# A nanobody on the sheet and helix of ribosomal protein S5

The surface this nanobody covers on bacterial 30S ribosomal protein S5 is a largely hydrophobic stretch of β-sheet with a more polar helix alongside. The structures and binding effects described here may be plausible, but all are computed and none measured.

Target sequence: MAHIEKQAGELQEKLIAVNRVSKTVKGGRIFSFTALTVVGDGNGRVGFGYGKAREVPAAIQKAMEKARRNMINVALNNGTLQHPV

Starting nanobody: QVQLQESGGGLVQAGGSLRLSCAKSGRTDGLEFMGWFRQAPGKEREFVAAIKWSGGSTNYADSVKGRFTILRDKGMNTAYLQMNSLEPEDTAVYYCAALRSDGSSGNQPTFWGQGTQVTVSS

In silico complex, binder last:
Amino acid sequence: MAHIEKQAGELQEKLIAVNRVSKTVKGGRIFSFTALTVVGDGNGRVGFGYGKAREVPAAIQKAMEKARRNMINVALNNGTLQHPV
Amino acid sequence: QVQLQESGGGLVQAGGSLRLSCAKSGRTDGLEFMGWFRQAPGKEREFVAAIKWSGGSTNYADSVKGRFTILRDKGMNTAYLQMNSLEPEDTAVYYCAALRSDGSSGNQPTFWGQGTQVTVSS
Repeated sequence: MAHIEKQAGELQEKLIAVNRVSKTVKGGRIFSFTALTVVGDGNGRVGFGYGKAREVPAAIQKAMEKARRNMINVALNNGTLQHPV
Repeated sequence: QVQLQESGGGLVQAGGSLRLSCAKSGRTDGLEFMGWFRQAPGKEREFVAAIKWSGGSTNYADSVKGRFTILRDKGMNTAYLQMNSLEPEDTAVYYCAALRSDGSSGNQPTFWGQGTQVTVSS
């Protein structure tokens, strides 16, 4: 599968899995792909991403975008373990 | 919303085994994956293993394949990491993570536990 090269600004993007999924419809089956990705900034922030599309590259791209979004949201939780539920 | 509590860390000699647990509480709907990451001193947090919550399929980092096994117990809302054949290089804080899905909106928040220390002595 495609491996996303490290970008300027030190984002590290890794593809964890790609899976084909199918749906039975009138006239046959249709296929989609899912991708699970991880993105990190090298400074303690890490995010997961999960994307689905009709083609593998698009599923991966969607997953990477979501992981980058999640990365920003995670950083403060890593540094503040004193918050009660 | 989602709370994760790791346990099972400790000190172990090289070649030994540990089993980490991560109990999940709070809002549990929409869970897509649970997984484990680790961070050694002075290093970036790195992926270790993940399990898809509904189907149970697993993925591992190359450095742990064949030695670590991720498991889940949906009834107990708990993920496990069985770590065998431990090496000093496995020394790290291990963090549990959960990925929820919001469906199509693009929000997939990731929740993290506090971490549990694993130390492997040579």

Numbering runs sequentially along each chain, without an antibody scheme. Every swap is in the binder, and each variant is built on and compared with the running best, initially the starting nanobody.

## CDR2 and CDR3 across the site

Does the variant with N to V at position 59 and G to W at position 106 show enhanced predicted affinity? No, diminished. Binder N59 rests on target I16, while G106 only grazes target K66 and R69. The variant cannot be placed reliably, and either swap could be responsible.

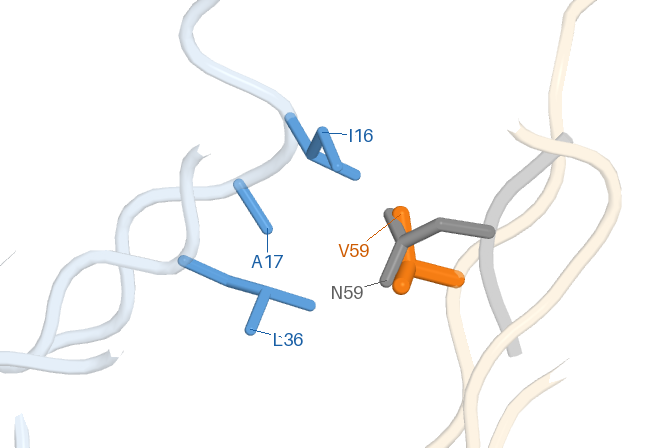
N to V at position 59 near target I16, A17 and L36, with the old side chain gray, the new one orange and target residues blue. The close-ups each come from a single predicted structure, whose polar contacts are dashed; only those that persist from model to model count as bonds in the text.

Does T to Y at position 110 strengthen the modelled hold on the target? No, it weakens it. The threonine brushes target F48, N70 and V74, where sheet meets helix. With tyrosine no dependable pose emerges, perhaps because the ring fits this junction poorly.

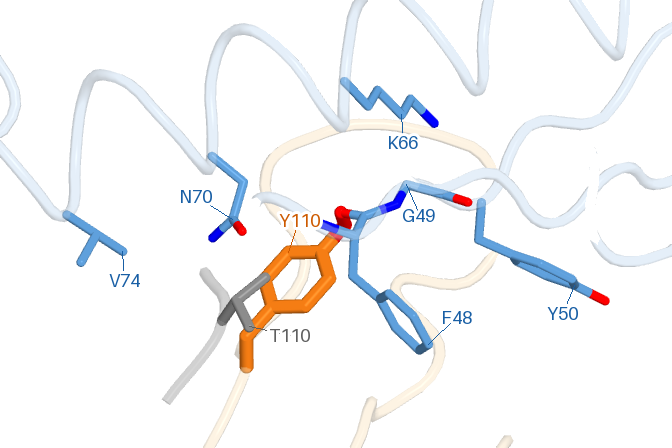
T to Y at position 110, with target F48, N70 and V74.

True or false: L to Y at position 99 with Q to E at position 108 would cost predicted binding. True. Binder L99 lies against target F48, and Q108 hydrogen-bonds to the backbone of target Y50. The new pose is uncertain, but glutamate lacks glutamine's hydrogen-bond donor, which may matter.

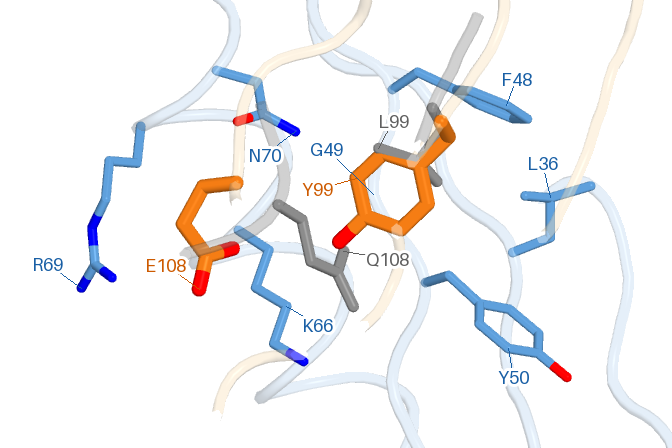
L to Y at position 99 and Q to E at position 108, with target F48, Y50 and K66.

Would you estimate that Q to S at position 108 with P to Y at position 109 strengthens, weakens or preserves binding? Weakens, by this prediction. Binder P109 only skims target N70, whereas Q108 reaches target Y50 and K66. Serine may be too short for that, though no trustworthy pose shows it.

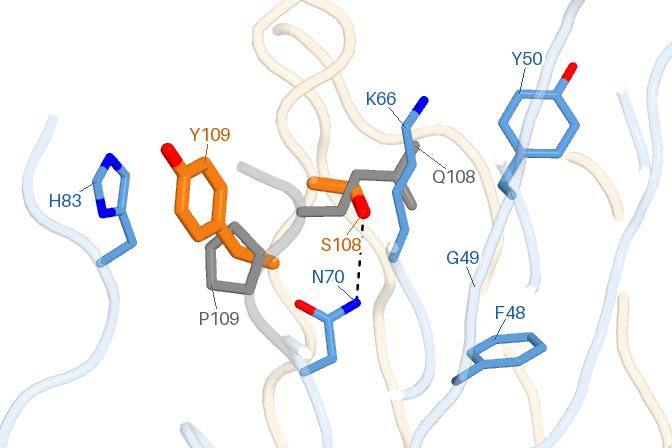
Q to S at position 108 and P to Y at position 109, with target Y50, K66 and N70.

Would R to Y at position 100 with T to N at position 110 disrupt binding? No, predicted binding is enhanced. Neither residue at 100 makes steady contact. Binder N110, however, hydrogen-bonds to the backbone of target F48 and nestles against F48 and N70, while binder A97 and W112 also close onto F48. An amide suits an exposed strand backbone, so N110 is the likelier contributor, though it is not tested alone. Both swaps enter the running best.

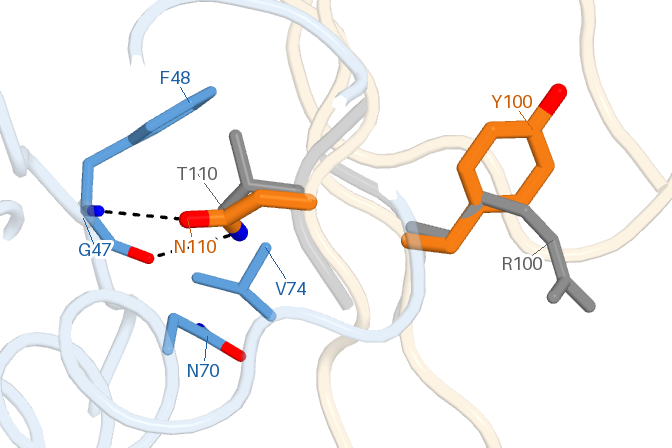
R to Y at position 100 and T to N at position 110, with target F48 and N70.

## CDR3 beside the helix, and its neighbours

Does P to Y at position 109, on its own, enhance predicted affinity? Yes, and it is carried forward. Like proline, tyrosine hardly meets target N70, so the effect may come through loop shape. The backbone of binder G106 gains a hydrogen bond to target K66, that of Q108 loses one to target N70, and binder E44 trades target Q12 for the backbone of target G44.

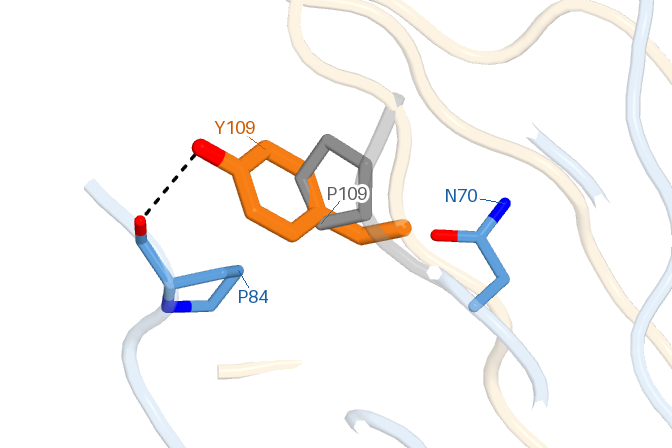
P to Y at position 109, with target N70 and P84.

Does Q to I at position 108 tighten the computed grip? No, it loosens it. Isoleucine still touches target K66, but gives up the packing on target Y50 and the hydrogen bond to its backbone. The binder shifts, and new hydrogen bonds, including binder K52 to target Y50, apparently fail to compensate.

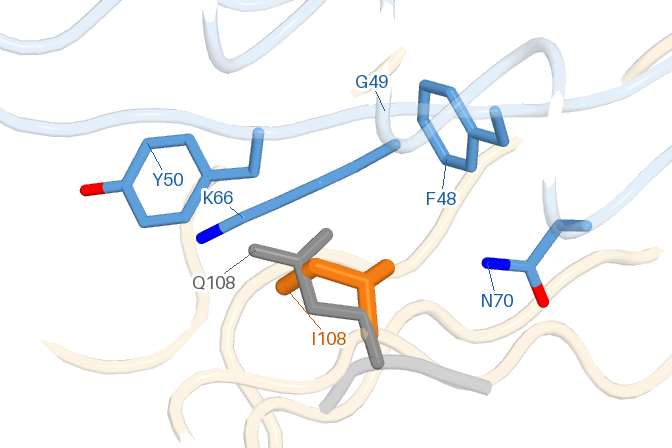
Q to I at position 108, with target Y50, K66 and N70.

True or false: K to T at position 52 with L to F at position 99 would sacrifice predicted binding. True, and by a lot. Binder K52 has only slight contact with target Y50, while L99 spans target F48, G49 and Y50. A rigid ring might fit there less well, but the variant has no convincing pose and the swaps cannot be separated.

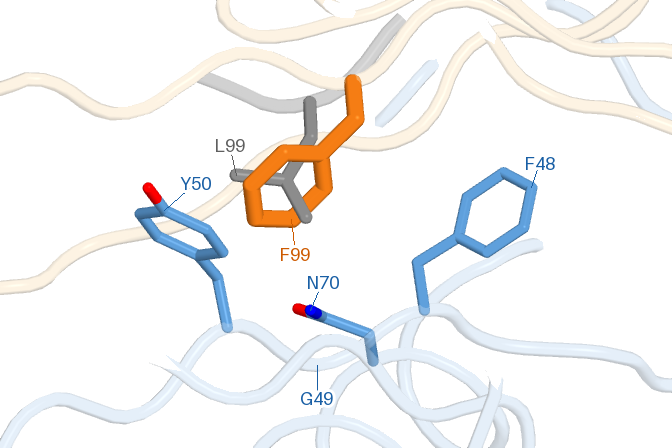
L to F at position 99, with target F48, G49 and Y50.

What is your estimate for D to E at position 102: stronger, weaker or preserved binding? Preserved, by this calculation. Neither acid touches the target steadily, and the charge is unchanged. The swap is not kept.

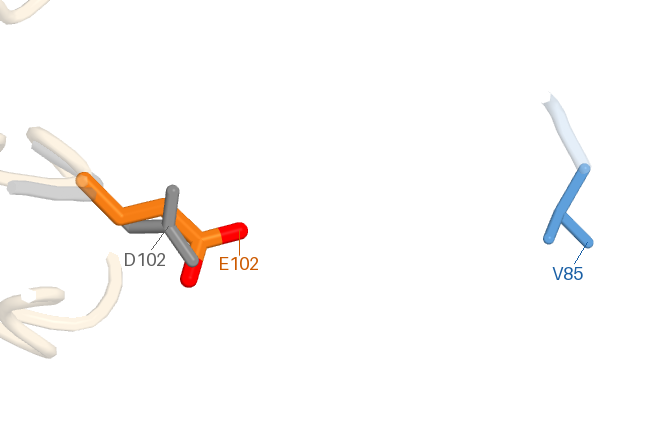
D to E at position 102, with target V85.

Would N to P at position 110 with F to W at position 111 disrupt modelled binding? Yes, severely. Proline still sits against target F48 and N70 but cannot donate a hydrogen bond, and the link to F48's backbone vanishes. So does the bond from binder G106 to target K66. Binder W111 and Y109 newly reach target H83, seemingly a poor exchange.

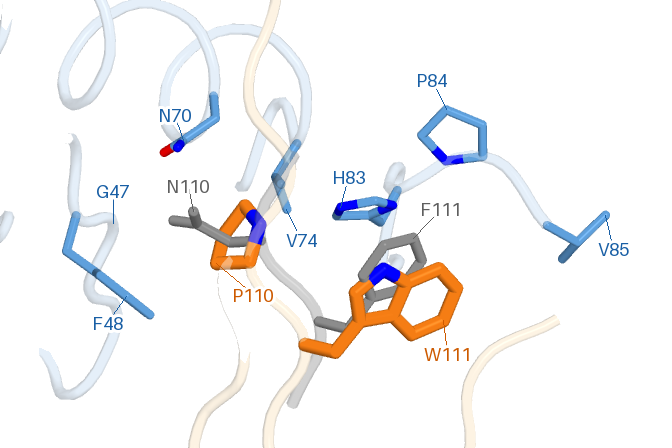
N to P at position 110 and F to W at position 111, with target F48, N70 and H83.

Does Y to V at position 109 with N to W at position 110 enhance predicted affinity? No, it is greatly diminished. Valine loses the faint contact with target N70. Tryptophan keeps a hydrogen bond to target F48's backbone but leaves N70 for target L36 and G49. The binder moves, pulling its F37 off target V38 and its A97 off target F48, so that bond alone appears insufficient.

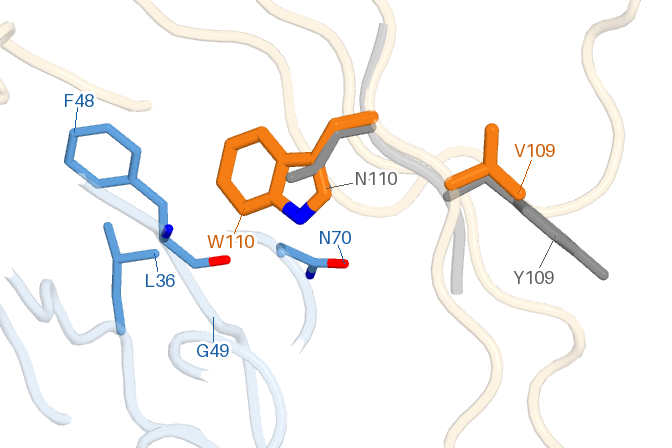
Y to V at position 109 and N to W at position 110, the old binder laid onto the new pose, with target L36, F48, G49 and N70.

## The loops over the sheet

Does E to G at position 32 with Y to W at position 109 strengthen predicted binding? No, it stays roughly where it was. Glycine gives up contact with target Y50, while binder K52 gains a hydrogen bond to it. Tryptophan, like tyrosine, just grazes target N70. Binder E32 looks dispensable here, but neither swap is kept.

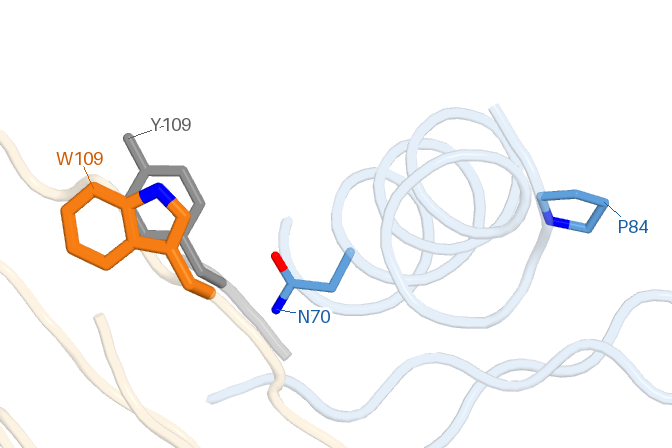
Y to W at position 109, with target N70 and P84.

True or false: A to L at position 50 with N to F at position 59 would cost modelled binding. False; it gains binding. Alanine scarcely reaches target L36, whereas leucine presses on L36 and F48. Phenylalanine keeps asparagine's current contact with target A17 and adds L36. Covering this hydrophobic patch plausibly outweighs binder E32 and L99 slipping off target Y50. The pair joins the running best, sharing the credit.

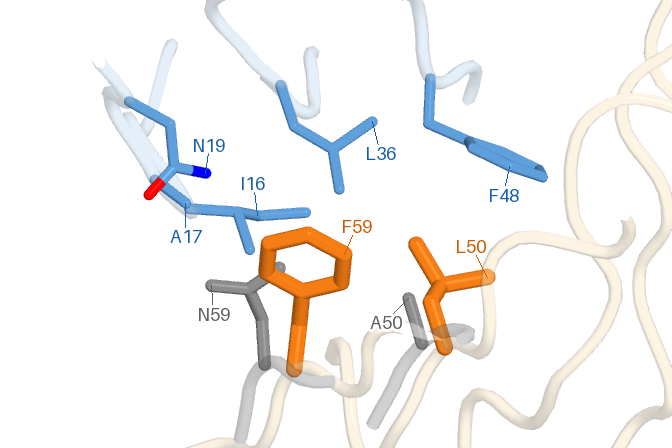
A to L at position 50 and N to F at position 59, with target A17, L36 and F48.

Would you expect F to Y at position 33 with L to F at position 99 to strengthen, weaken or preserve binding? Weaken it sharply, by this estimate. Binder F33 lies on target L36 and Y50, and L99 on target F48 and G49. A buried hydroxyl or a crowded ring could explain the loss, but no reliable pose distinguishes them.

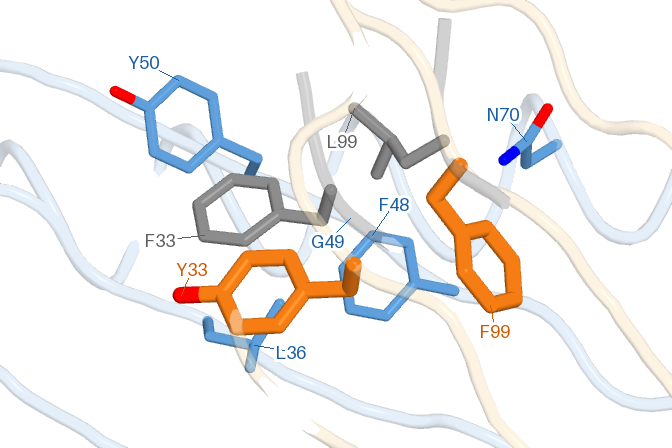
F to Y at position 33 and L to F at position 99, with target L36, F48, G49 and Y50.

## Along the F48 strand and nearby sheet

Would G to Y at position 106 with N to T at position 110 disrupt predicted binding? Yes, badly. Position 106 loses its backbone hydrogen bond to target K66, although binder S105 picks one up. Threonine bonds to target N70 instead of F48's backbone, and binder W112 leaves F48. Loosening around F48 is a plausible cause, though either swap may contribute.

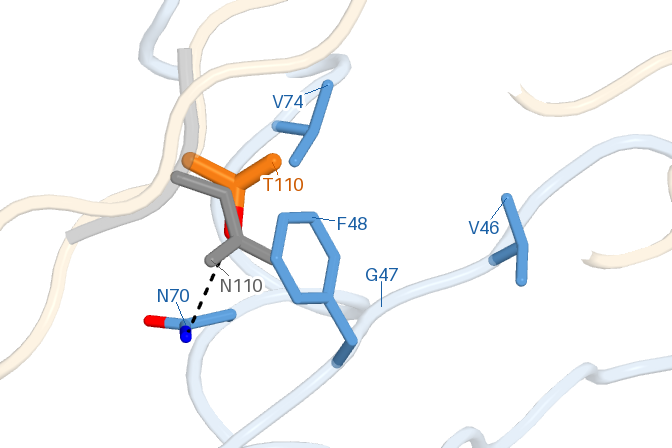
N to T at position 110, with target F48 and N70.

Does F to Y at position 59 with Y to P at position 109 enhance computed affinity? No, it is diminished. Binder Y59 keeps target A17 and L36, adds I16 and hydrogen-bonds to N19. Proline again only brushes target N70, but the bond from binder G106 to target K66 gives way to one from Q108 to N70. That reverses the earlier rearrangement, suggesting proline is the liability.

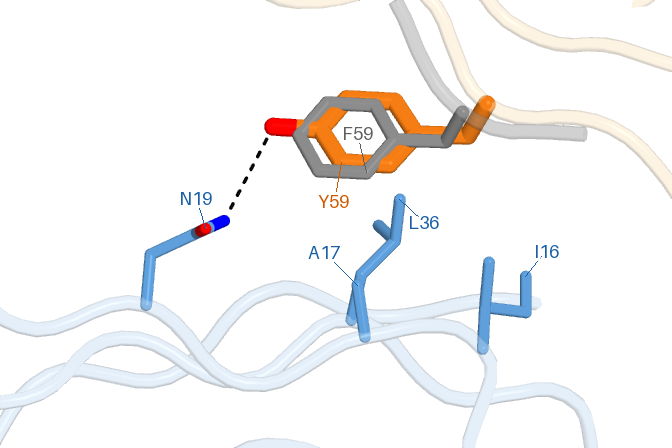
F to Y at position 59, with target I16, A17, L36 and N19.

Does N to F at position 110 strengthen the predicted hold? No, it becomes much weaker. No credible pose remains. Phenylalanine is bulkier, and its side chain cannot reproduce asparagine's hydrogen bond to target F48's backbone; both differences probably count.

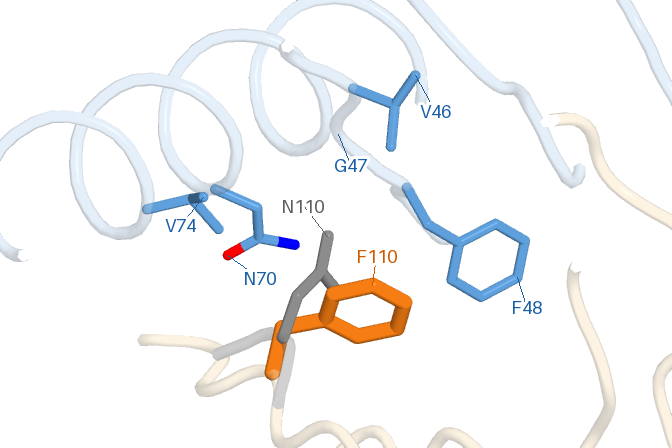
N to F at position 110, with target F48, N70 and V74.

True or false: Y to P at position 109 with N to V at position 110 would forfeit predicted binding. True, a great deal of it. The model cannot settle on a placement. Valine is close to asparagine in size but has no polar group for target F48's backbone, and proline undoes an earlier gain beside target N70.

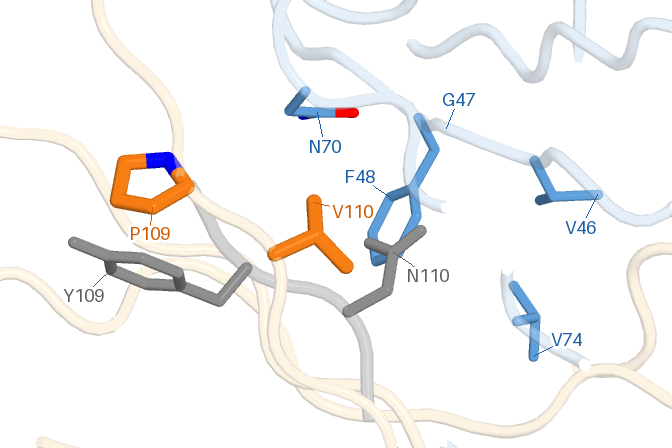
Y to P at position 109 and N to V at position 110, with target F48 and N70.

What would you estimate for L to F at position 99 with N to G at position 110: stronger, weaker or preserved binding? Far weaker, by this prediction, with the pose unresolved. Both original residues contact target F48. Glycine removes the side chain that meets F48 and N70, and phenylalanine at 99 again accompanies a large loss, though never tested alone.

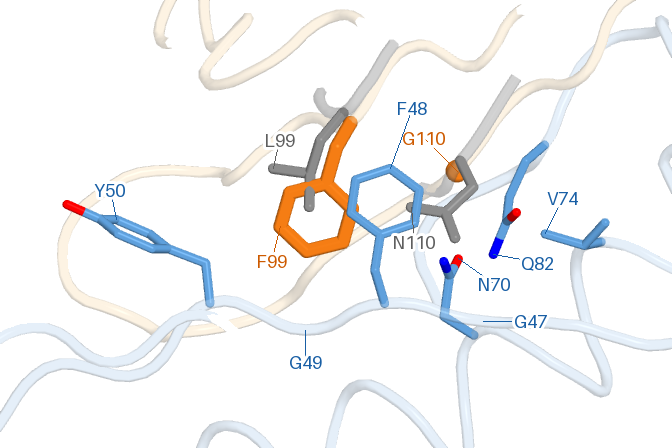
L to F at position 99 and N to G at position 110, with target F48, G49 and N70.

## What this target wants

The best design overall carries A to L at position 50, N to F at 59, R to Y at 100, P to Y at 109 and T to N at 110. Its interface is modelled with confidence, and its predicted binding is far better than the starting nanobody's.

Final sequence: QVQLQESGGGLVQAGGSLRLSCAKSGRTDGLEFMGWFRQAPGKEREFVALIKWSGGSTFYADSVKGRFTILRDKGMNTAYLQMNSLEPEDTAVYYCAALYSDGSSGNQYNFWGQGTQVTVSS

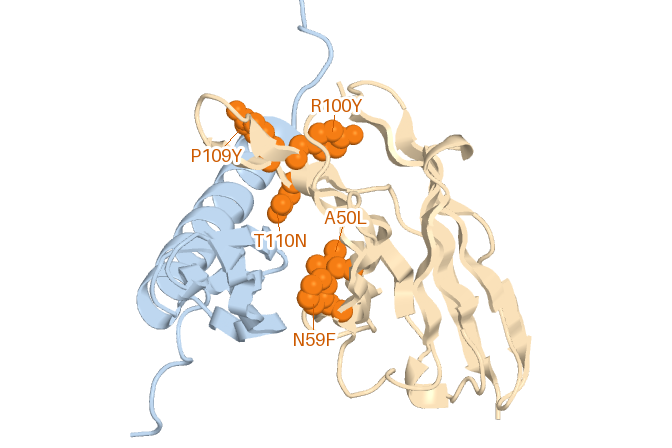
The whole final complex, target pale blue and binder pale orange, with side chains that differ from the start as orange spheres.

The predictions favor hydrophobic cover over the sheet. Binder F37, L50, A97, L99 and W112 surround target F48, while binder F33, L50 and F59 cover target L36. Leucine at 50 and phenylalanine at 59 are favored as a pair.

Toward the helix, they favor amides that hydrogen-bond to the target's backbone: asparagine at 110 for F48 and glutamine at 108 for Y50. Glycine at 106 lends a backbone bond to target K66, and an aromatic at 109 is preferred to proline despite little direct contact. Positions 32 and 102 appear tolerant of the swaps tried.

The predictions argue against replacing either amide, especially with a ring at 110. They also disfavor aromatics at 99 and 106, though those appear only alongside other swaps.